Sequence changes in a nanobody modelled against a Bacteroidota arsenate reductase

The target was an arsenate reductase from Bacteroidota, an enzyme of the family that reduces arsenate to arsenite; the sequence used may be one domain of the protein. The binder was a nanobody of 126 residues. Both chains are numbered sequentially from their first residue, not by an antibody scheme.

Target sequence: MLTIYGIKNCDTMKKAFQWLEAKKIPYSFHNYKEAGIDKKTLDLWLKHFPTDKLINTKGTTYRALPDADKATIGNKAKAIQLMMARPSLIKRPVWDFGNGTFYLGWNQEELEGMI

Starting nanobody sequence: QVQLVESGGGLVQPGGSLRLSCAASGSISSDYNNGWYRQAPGKQRELVAHITFFDITKYADSVKGRFTISRDNAKNTVYLQMNSLKPEDTAVYYCNEGNKGIYRPFSGGGNPDDSWGQGTQVTVSS

Co-folded model of the target and the binder:
Amino acid sequence: MLTIYGIKNCDTMKKAFQWLEAKKIPYSFHNYKEAGIDKKTLDLWLKHFPTDKLINTKGTTYRALPDADKATIGNKAKAIQLMMARPSLIKRPVWDFGNGTFYLGWNQEELEGMI
Amino acid sequence: QVQLVESGGGLVQPGGSLRLSCAASGSISSDYNNGWYRQAPGKQRELVAHITFFDITKYADSVKGRFTISRDNAKNTVYLQMNSLKPEDTAVYYCNEGNKGIYRPFSGGGNPDDSWGQGTQVTVSS
Repeated sequence: MLTIYGIKNCDTMKKAFQWLEAKKIPYSFHNYKEAGIDKKTLDLWLKHFPTDKLINTKGTTYRALPDADKATIGNKAKAIQLMMARPSLIKRPVWDFGNGTFYLGWNQEELEGMI
Repeated sequence: QVQLVESGGGLVQPGGSLRLSCAASGSISSDYNNGWYRQAPGKQRELVAHITFFDITKYADSVKGRFTISRDNAKNTVYLQMNSLKPEDTAVYYCNEGNKGIYRPFSGGGNPDDSWGQGTQVTVSS
């Protein structure tokens, strides 16, 4: 089963859900705001995406971080701790196709080839 | 498992309006898909309206423009506003709720794995 990770109040998430539902594709939604994110999941994602792609450094959550926290992004273990504490730092959507394949973000043409 | 209770049904004249409510007896989060279905005597249960956890709505062709599904997450309640009622709208109306965070496409009478209410009668008659 396809699993989509993210938050609800996001234009990119809305596009993703509208597209999946129009195509009648079943999915499970993991809401960061309600369920958080665990270290095991982040360890797996970091095998596919480097920290600087996974963390949204252009978002308001990142810009609001103390400078001390911004300095820790280069350390993988500390970056994981920061993302667990503030899941809104993580780019969204994260797509888990359930077969060891992952996708980050939204590009309809690329996603068409993955479903 | 959430228990769902429909209310607001009754007898109404053609052209009238009713507002159905579907209240959960347990805790409901905004990550659930909800729907309204109806079953007339001798007919199969059919979709009336559906709302996803991201507020994407779908309506049966026979009710488009007349019925509106909505949800108030603070009150754990789903509504069906029914306007311009016709005799063919006479049925038992059921609400349902899917599993948390799960979208499954469906047609016809709904997903049997969902939570279902016991129904409320709507009768449209002179």

All structures and effects reported here were computed, with each effect resting on how a structure prediction model scored the interface; nothing was measured. Each variant was built on the working design, meaning the best-ranked sequence up to that point, and was compared with it.

In the starting model, the nanobody covered a mixed surface on the target. Phe17, Gln18, Glu21 and Glu34 of the target lay in helices, Phe29 in a strand, and Lys8 and the run from Lys24 to Tyr27 in loops. From the binder's first loop (CDR1), Ser30 hydrogen-bonded to Lys8 and Asp31 formed a salt bridge with it, although Asp31 also sat near the like-charged Glu34. From the second loop (CDR2), Thr52, Phe53, Phe54 and Ile56 lay against the helical face and its surroundings. From the third (CDR3), Lys100 paired with Glu34, Gly101 made a backbone-to-backbone hydrogen bond with Phe29, Tyr103 covered Glu21, Ile25 and Tyr27, and Pro105 rested on Lys24 and Pro26.

The first variant carried phenylalanine 53 to tyrosine, in CDR2. Phe53 sat against the target's Phe17, Tyr27 and Phe29, and its backbone hydrogen-bonded to Lys8. The mutation was predicted to be strongly deleterious, and the working design was unchanged. The model gave no reliable placement for Tyr53, so its contacts cannot be read; the added hydroxyl may be unwelcome among mostly nonpolar aromatic neighbours.

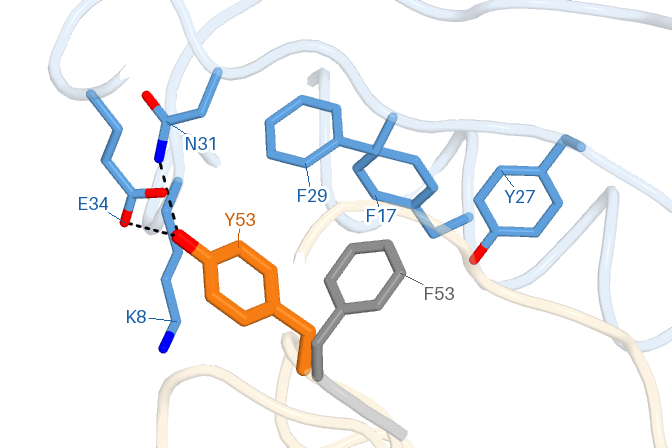
Phenylalanine 53 to tyrosine, with the old side chain in gray, the new one in orange and target residues including Lys8, Phe17, Tyr27 and Phe29 in blue. Here and below, any dashes link polar atoms that lie close in one sampled model; the text follows the consensus of the predictions, so the two can differ.

The next variant combined serine 30 to glutamate in CDR1, phenylalanine 54 to serine in CDR2 and glycine 101 to asparagine in CDR3. Ser30 bonded to Lys8 through both backbone and side chain, Phe54 lay over Lys8, Met13, Lys14 and Phe17, and Gly101 held Phe29 by a backbone pair. Predicted affinity rose sharply, and all three mutations were carried forward. Glu30 kept only the backbone bond to Lys8. Ser54 gave up most of the contacts of Phe54 but stayed against Phe17 and hydrogen-bonded to Glu21, while Asn101 kept the backbone pair and added side-chain contact with Phe29. Elsewhere, Thr52 gained a hydrogen bond to Glu21, and Tyr103 gained one to the backbone of Glu21 as well as contact with Lys24. The added polar contacts around Glu21 may have contributed, but the three mutations cannot be credited separately.

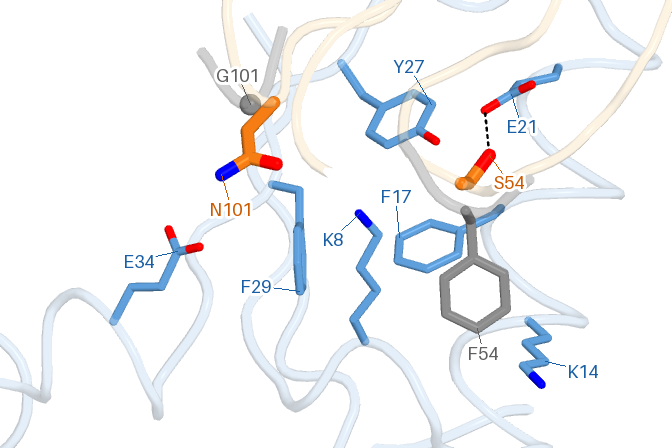
Phenylalanine 54 to serine and glycine 101 to asparagine, shown with target residues including Lys8, Phe17, Glu21 and Phe29.

Glutamate 30 to serine was then paired with asparagine 99 to aspartate. Glu30 touched the target through its backbone bond to Lys8, and Asn99, in CDR3, had no steady contact with it. Together the mutations were predicted to be beneficial, and both entered the working design. Ser30 made the same backbone bond as Glu30, Asp99 still had no steady contact, and the neighbouring Ile102 came to rest on Ser28 of the target. These small differences do not clearly explain the gain, nor do they show which mutation produced it.

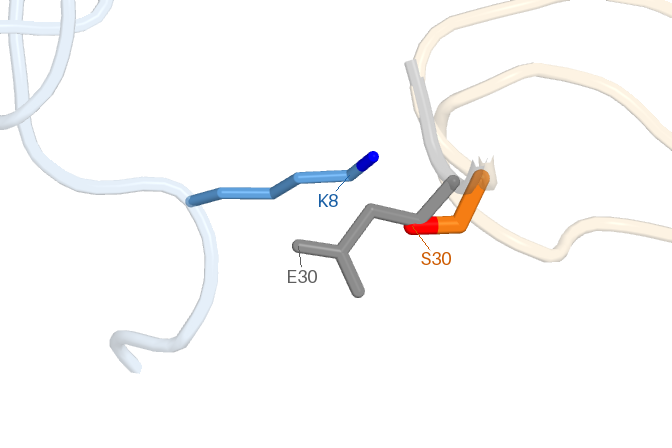
Glutamate 30 to serine, shown with Lys8 of the target.

Tyrosine 103 to leucine altered the centre of CDR3. Tyr103 lay against Glu21, Lys24, Ile25 and Tyr27, its side chain hydrogen-bonded to the backbone of Glu21, and its own backbone paired with that of Tyr27. Predicted binding was much weaker, and the mutation was dropped. Leu103 could not be placed with confidence. Leucine has neither an aromatic ring nor a polar group, which probably leaves it a poor substitute here.

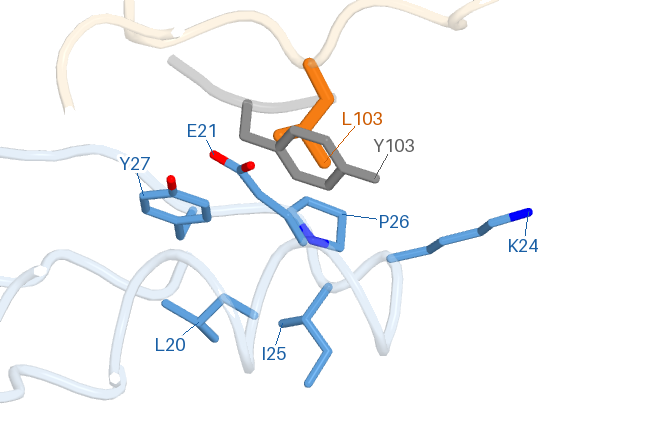
Tyrosine 103 to leucine, shown with target residues including Glu21, Lys24, Ile25 and Tyr27.

Serine 54 to isoleucine tested a larger, nonpolar side chain in CDR2, where Ser54 touched Phe17 and hydrogen-bonded to Glu21. The change was predicted to be deleterious, though not drastically so, and Ser54 was retained. Ile54 contacted both Phe17 and Glu21, but the hydrogen bond was gone. A likely reason is that isoleucine's side chain cannot form hydrogen bonds with the charged glutamate.

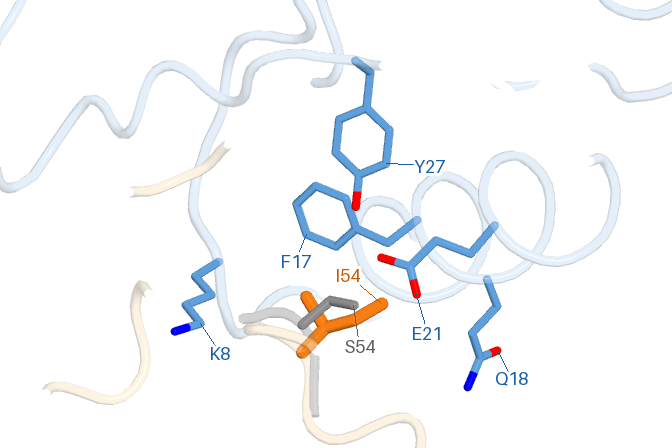
Serine 54 to isoleucine, shown with target residues including Phe17 and Glu21.

Tyrosine 103 to lysine replaced the same aromatic contact with Glu21, Lys24, Ile25 and Tyr27 by a long, positively charged chain. Predicted affinity fell steeply, and the working design stood. Lys103 kept the backbone pair with Tyr27 and touched that residue, but not the others. The hydrogen bonds from Thr52 and Ser54 to Glu21 also disappeared, as did the contact of Asn101 with Phe29, while Phe53 gained contact with Lys8. The loss of the aromatic ring probably accounts for part of the reduced coverage.

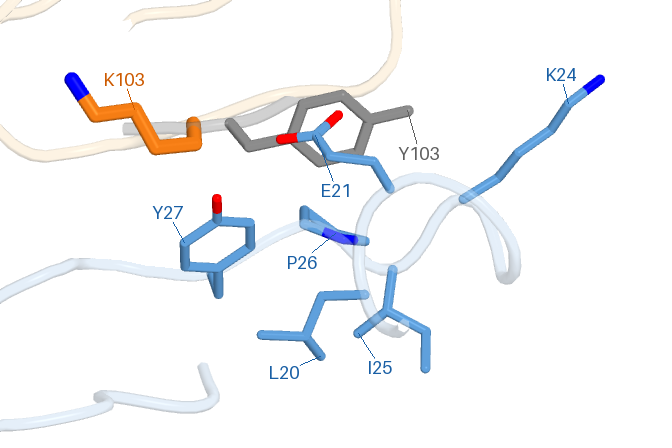
Tyrosine 103 to lysine, shown with target residues including Glu21, Lys24, Ile25 and Tyr27.

Phenylalanine 53 to methionine was combined with proline 105 to valine. Phe53 filled the space by Phe17, Tyr27 and Phe29, and Pro105, in CDR3, lay on Lys24 and Pro26. The pair was predicted to be deleterious and was not kept. Met53 retained the backbone bond to Lys8 but touched only Tyr27 of the three aromatic residues, and Val105 touched Lys24 but no longer Pro26. Ile56 also lost Glu21, and Ile102 lost Ser28. Methionine is nonpolar but not aromatic, which may explain some of the loss; the share due to Val105 is unknown.

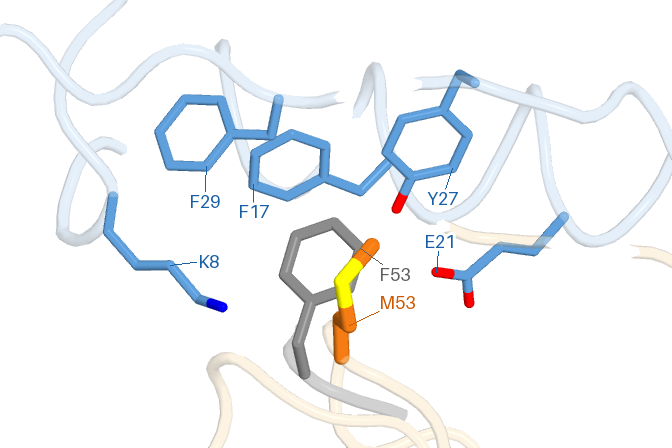
Phenylalanine 53 to methionine, shown with target residues including Lys8, Phe17, Tyr27 and Phe29.

Tyrosine 103 to phenylalanine was tried with proline 105 to threonine. The first mutation removed only the hydroxyl from a ring in contact with Glu21, Lys24, Ile25 and Tyr27; the second replaced the proline beside Lys24 and Pro26. Predicted binding weakened greatly, and both were discarded. Neither new residue had a dependable position in the model. Phenylalanine cannot make the side-chain hydrogen bond that Tyr103 made to Glu21, a plausible cause, but Thr105 may have contributed.

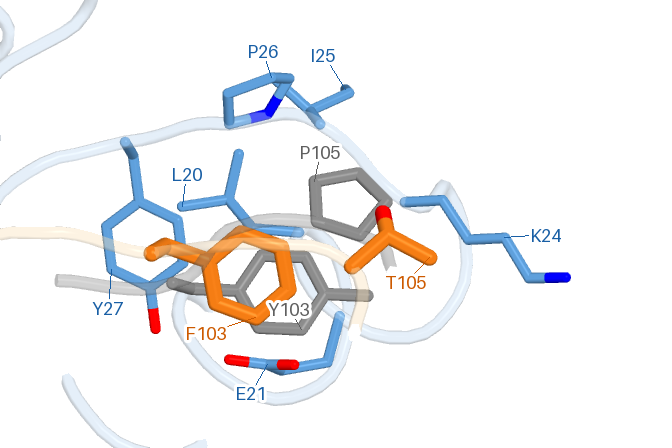
Tyrosine 103 to phenylalanine and proline 105 to threonine, shown with target residues including Glu21, Lys24, Pro26 and Tyr27.

A further variant joined phenylalanine 53 to tyrosine with tyrosine 103 to glutamine, altering the contact with Phe17, Tyr27 and Phe29 in CDR2 and the one with Glu21 through Tyr27 in CDR3. It was predicted to be strongly deleterious, so neither mutation was adopted. The placement of both side chains was too uncertain to interpret. Glutamine is polar but lacks an aromatic ring, which may have hurt at position 103, though the two effects cannot be separated.

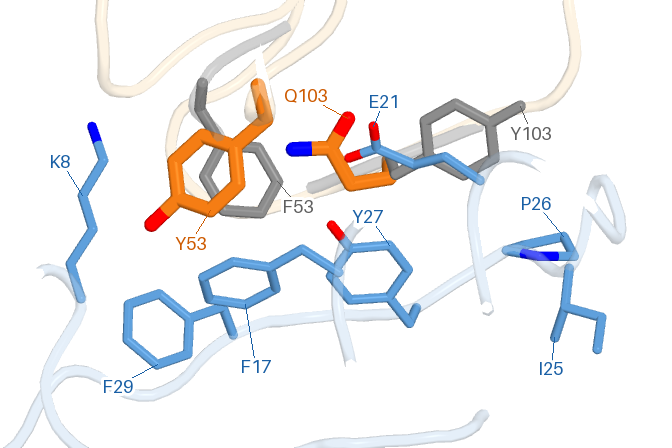
Phenylalanine 53 to tyrosine and tyrosine 103 to glutamine, shown with target residues including Phe17, Glu21, Tyr27 and Phe29.

Phenylalanine 106 to proline fell in CDR3 at a residue with no steady target contact. Predicted affinity rose, and Pro106 joined the working design. It, too, made no steady contact, so the interface does not explain the gain. Proline's restricted backbone might favour a suitable loop shape, but that remains a conjecture.

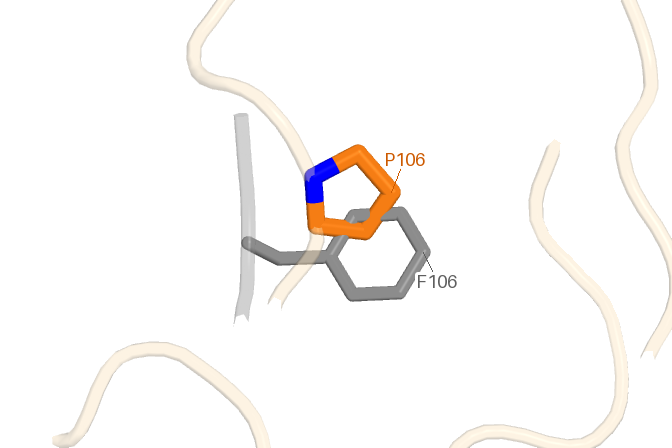
Phenylalanine 106 to proline, with no target residue close enough to be drawn.

In CDR2, threonine 52 to asparagine was paired with phenylalanine 53 to leucine. Thr52 touched and hydrogen-bonded to Glu21; Phe53 lay against Phe17, Tyr27 and Phe29. Predicted binding was far weaker, and the pair was rejected. Asn52 reproduced the contacts of Thr52, while Leu53 kept Tyr27, Phe29 and the backbone bond to Lys8 but lost Phe17. The hydrogen bond from Ser54 to Glu21 vanished, and Ile56 lost both Phe17 and Glu21. Leucine's smaller, non-aromatic side chain may fill this site poorly, although a contribution from Asn52 cannot be excluded.

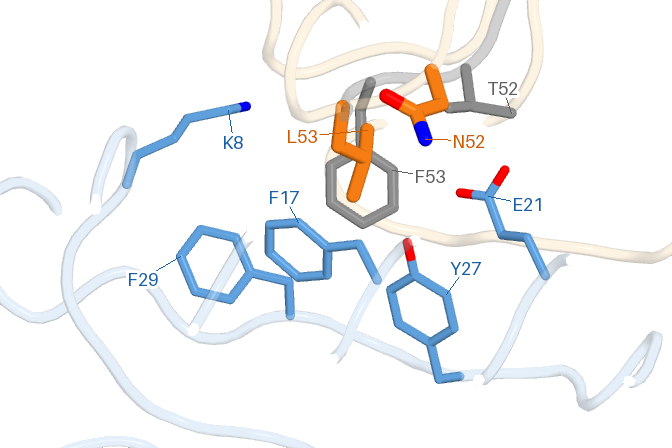
Threonine 52 to asparagine and phenylalanine 53 to leucine, shown with target residues including Phe17, Glu21, Tyr27 and Phe29.

Three loops changed at once with aspartate 31 to proline, lysine 58 to serine and tyrosine 103 to asparagine. Asp31 formed the salt bridge with Lys8, Lys58 sat near the like-charged Lys24, and Tyr103 made its broad contact from Glu21 to Tyr27. The combination was predicted to be highly deleterious and was set aside. Pro31 touched Lys8 without a salt bridge, Ser58 had no steady contact, and Asn103 kept only Tyr27, including the backbone pair. The backbone bonds from Ser30 and Phe53 to Lys8 were lost, outweighing in the prediction a few new contacts with Lys8, Ser28 and Met1. Loss of a charge pair and of an aromatic ring could both have mattered, but their shares are unresolved.

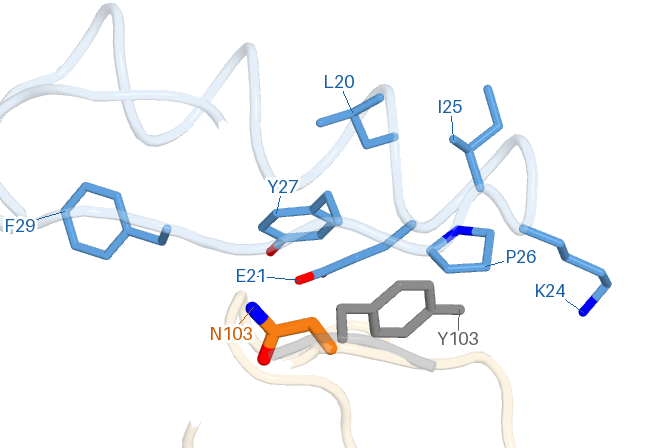
Tyrosine 103 to asparagine, shown with target residues including Glu21, Lys24, Ile25 and Tyr27.

Isoleucine 102 to tyrosine enlarged a CDR3 side chain that rested on Ser28. The mutation was predicted to be essentially neutral, and Ile102 stayed. Tyr102 touched Met1 and Tyr27 as well as Ser28, so the wider contact brought no predicted advantage; the contacts do not show why.

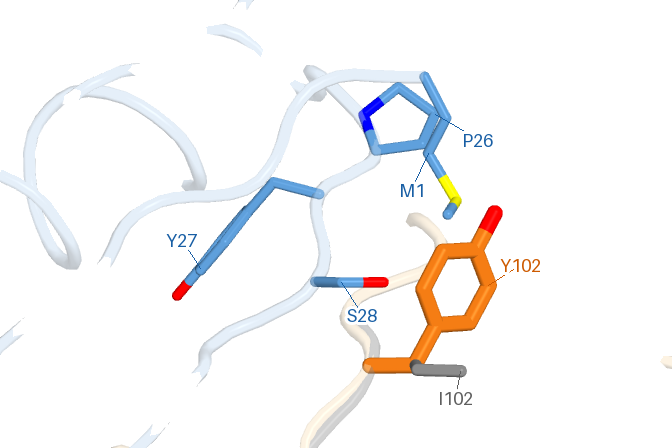
Isoleucine 102 to tyrosine, shown with Met1, Pro26, Tyr27 and Ser28 of the target.

Tyrosine 103 to lysine was examined again, now with Pro106 in the background. Tyr103 still spanned Glu21, Lys24, Ile25 and Tyr27. Once more the prediction was strongly deleterious, and the working design was retained. Lys103 again held only Tyr27, and Thr52 and Ser54 again lost their hydrogen bonds to Glu21. This time the salt bridge between Lys100 and Glu34 was also missing, while Phe53 gained Lys8. The absent aromatic ring remains a reasonable explanation in either background.

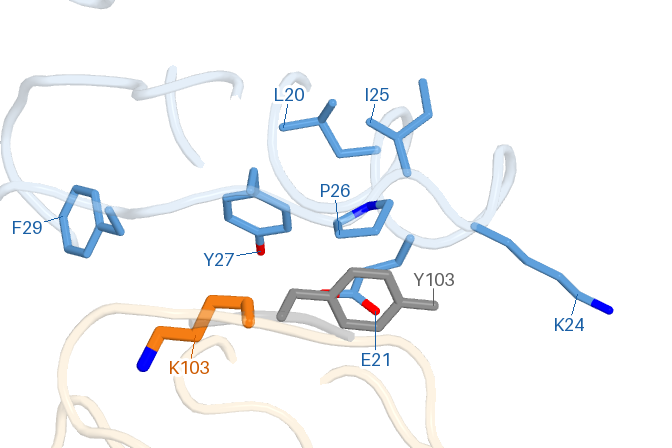
Tyrosine 103 to lysine in the later working design, shown with target residues including Glu21, Lys24, Tyr27 and Phe29.

Phenylalanine 53 to tyrosine also returned as a single mutation in this background, at the site facing Phe17, Tyr27 and Phe29. Predicted affinity dropped heavily, and Phe53 was kept. Here Tyr53 could be placed: it touched all three aromatic residues and Lys8, but the backbone bond to Lys8 was absent, and Ile56 lost Glu21. Since the aromatic contacts survived, the extra polar hydroxyl is a plausible source of the penalty.

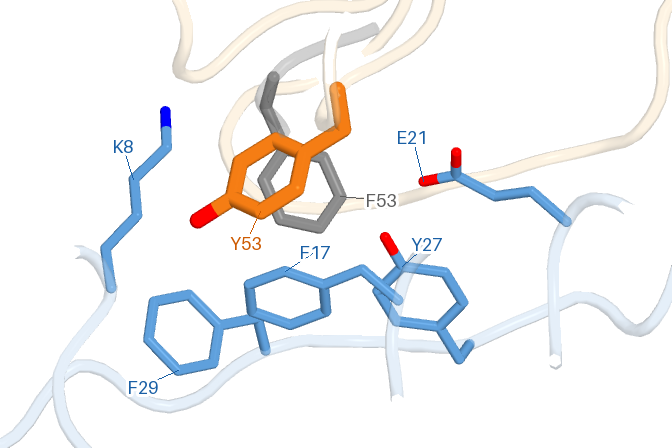
Phenylalanine 53 to tyrosine in the later working design, shown with target residues including Lys8, Phe17, Tyr27 and Phe29.

Isoleucine 56 to arginine was combined with tyrosine 103 to tryptophan. Ile56, in CDR2, lay on Phe17, Gln18 and Glu21; Tyr103 covered Glu21, Lys24, Ile25 and Tyr27. The double variant was predicted to be deleterious and was not carried forward. Arg56 kept Gln18 and Glu21 but lost Phe17. Trp103 held all the residues Tyr103 had touched, added Pro26 and kept the backbone pair, yet lacked the side-chain hydrogen bond to Glu21. Phe53 and Ile102 gained contact with Lys8 and Met1. The lost hydrogen bond may have cost more than the larger ring returned, but Arg56 could equally be responsible.

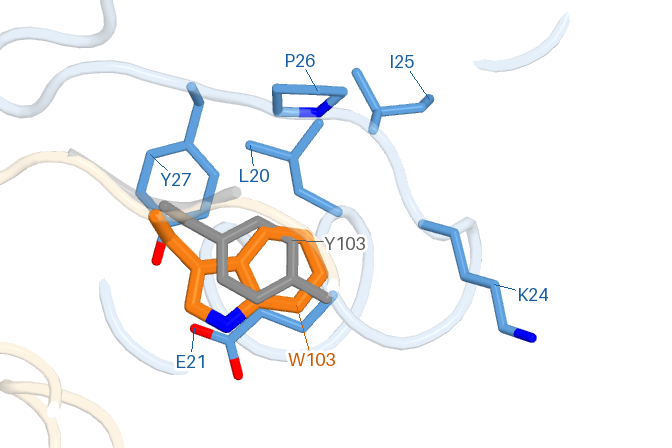
Tyrosine 103 to tryptophan, shown with target residues including Glu21, Lys24, Pro26 and Tyr27.

Phenylalanine 53 to glutamate put a negative charge where the ring had met Phe17, Tyr27 and Phe29. It was predicted to be strongly deleterious, and Phe53 remained. Glu53 had no trustworthy placement. A charged side chain would be expected to fit poorly among these aromatic residues.

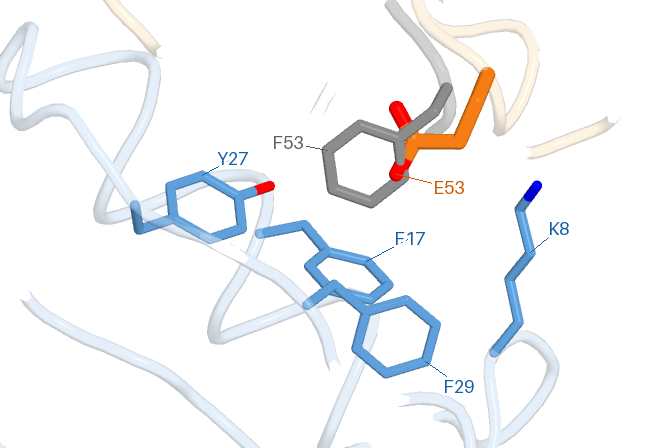
Phenylalanine 53 to glutamate, with the variant laid onto the earlier design's pose beside Lys8, Phe17, Tyr27 and Phe29 of the target.

The best design overall was therefore the working design containing Pro106. It differed from the start by phenylalanine 54 to serine, asparagine 99 to aspartate, glycine 101 to asparagine and phenylalanine 106 to proline, and its predicted binding was far stronger.

Best design sequence: QVQLVESGGGLVQPGGSLRLSCAASGSISSDYNNGWYRQAPGKQRELVAHITFSDITKYADSVKGRFTISRDNAKNTVYLQMNSLKPEDTAVYYCNEGDKNIYRPPSGGGNPDDSWGQGTQVTVSS

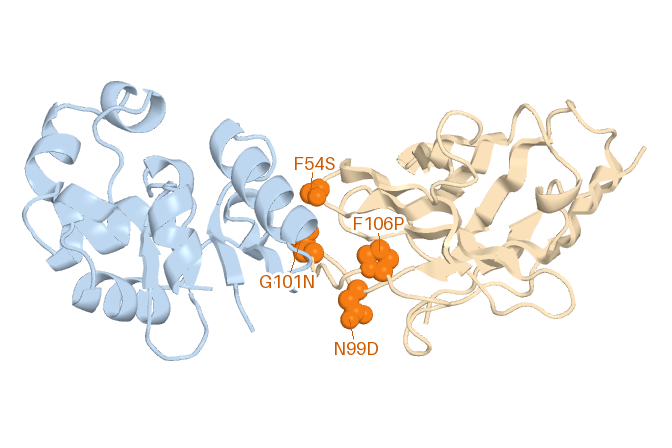
The whole final complex, with the target in pale blue, the binder in pale orange and the side chains that differ from the start as orange spheres.

The predictions favor a binder that meets this target with two aromatic anchors. Position 53 calls for phenylalanine against Phe17, Tyr27 and Phe29: tyrosine and glutamate were each strongly unfavorable alone, and methionine and leucine appeared only in weaker combinations. Position 103 calls for tyrosine, which joins aromatic contact to a side-chain hydrogen bond with the backbone of Glu21. Leucine and lysine failed there alone in the predictions; phenylalanine, glutamine, asparagine and tryptophan did so only alongside other mutations, so their individual costs are less certain.

Around these anchors, a small polar residue at position 54 is favored over isoleucine beside Glu21, and Thr52 supports the same patch. Asn101 belongs to the best design, though its own contribution was never isolated. Acidic Asp31 opposite Lys8 and basic Lys100 opposite Glu34 suit the local charges, while nonpolar Ile56 and Pro105 complement Phe17 and Pro26; the evidence for these four is indirect. Position 102 tolerates isoleucine or tyrosine about equally. Pro106 is favored without touching the target, a reminder that contacts alone do not account for every predicted gain. The clearest things to avoid are added polarity or charge at position 53 and the loss of the tyrosine at position 103.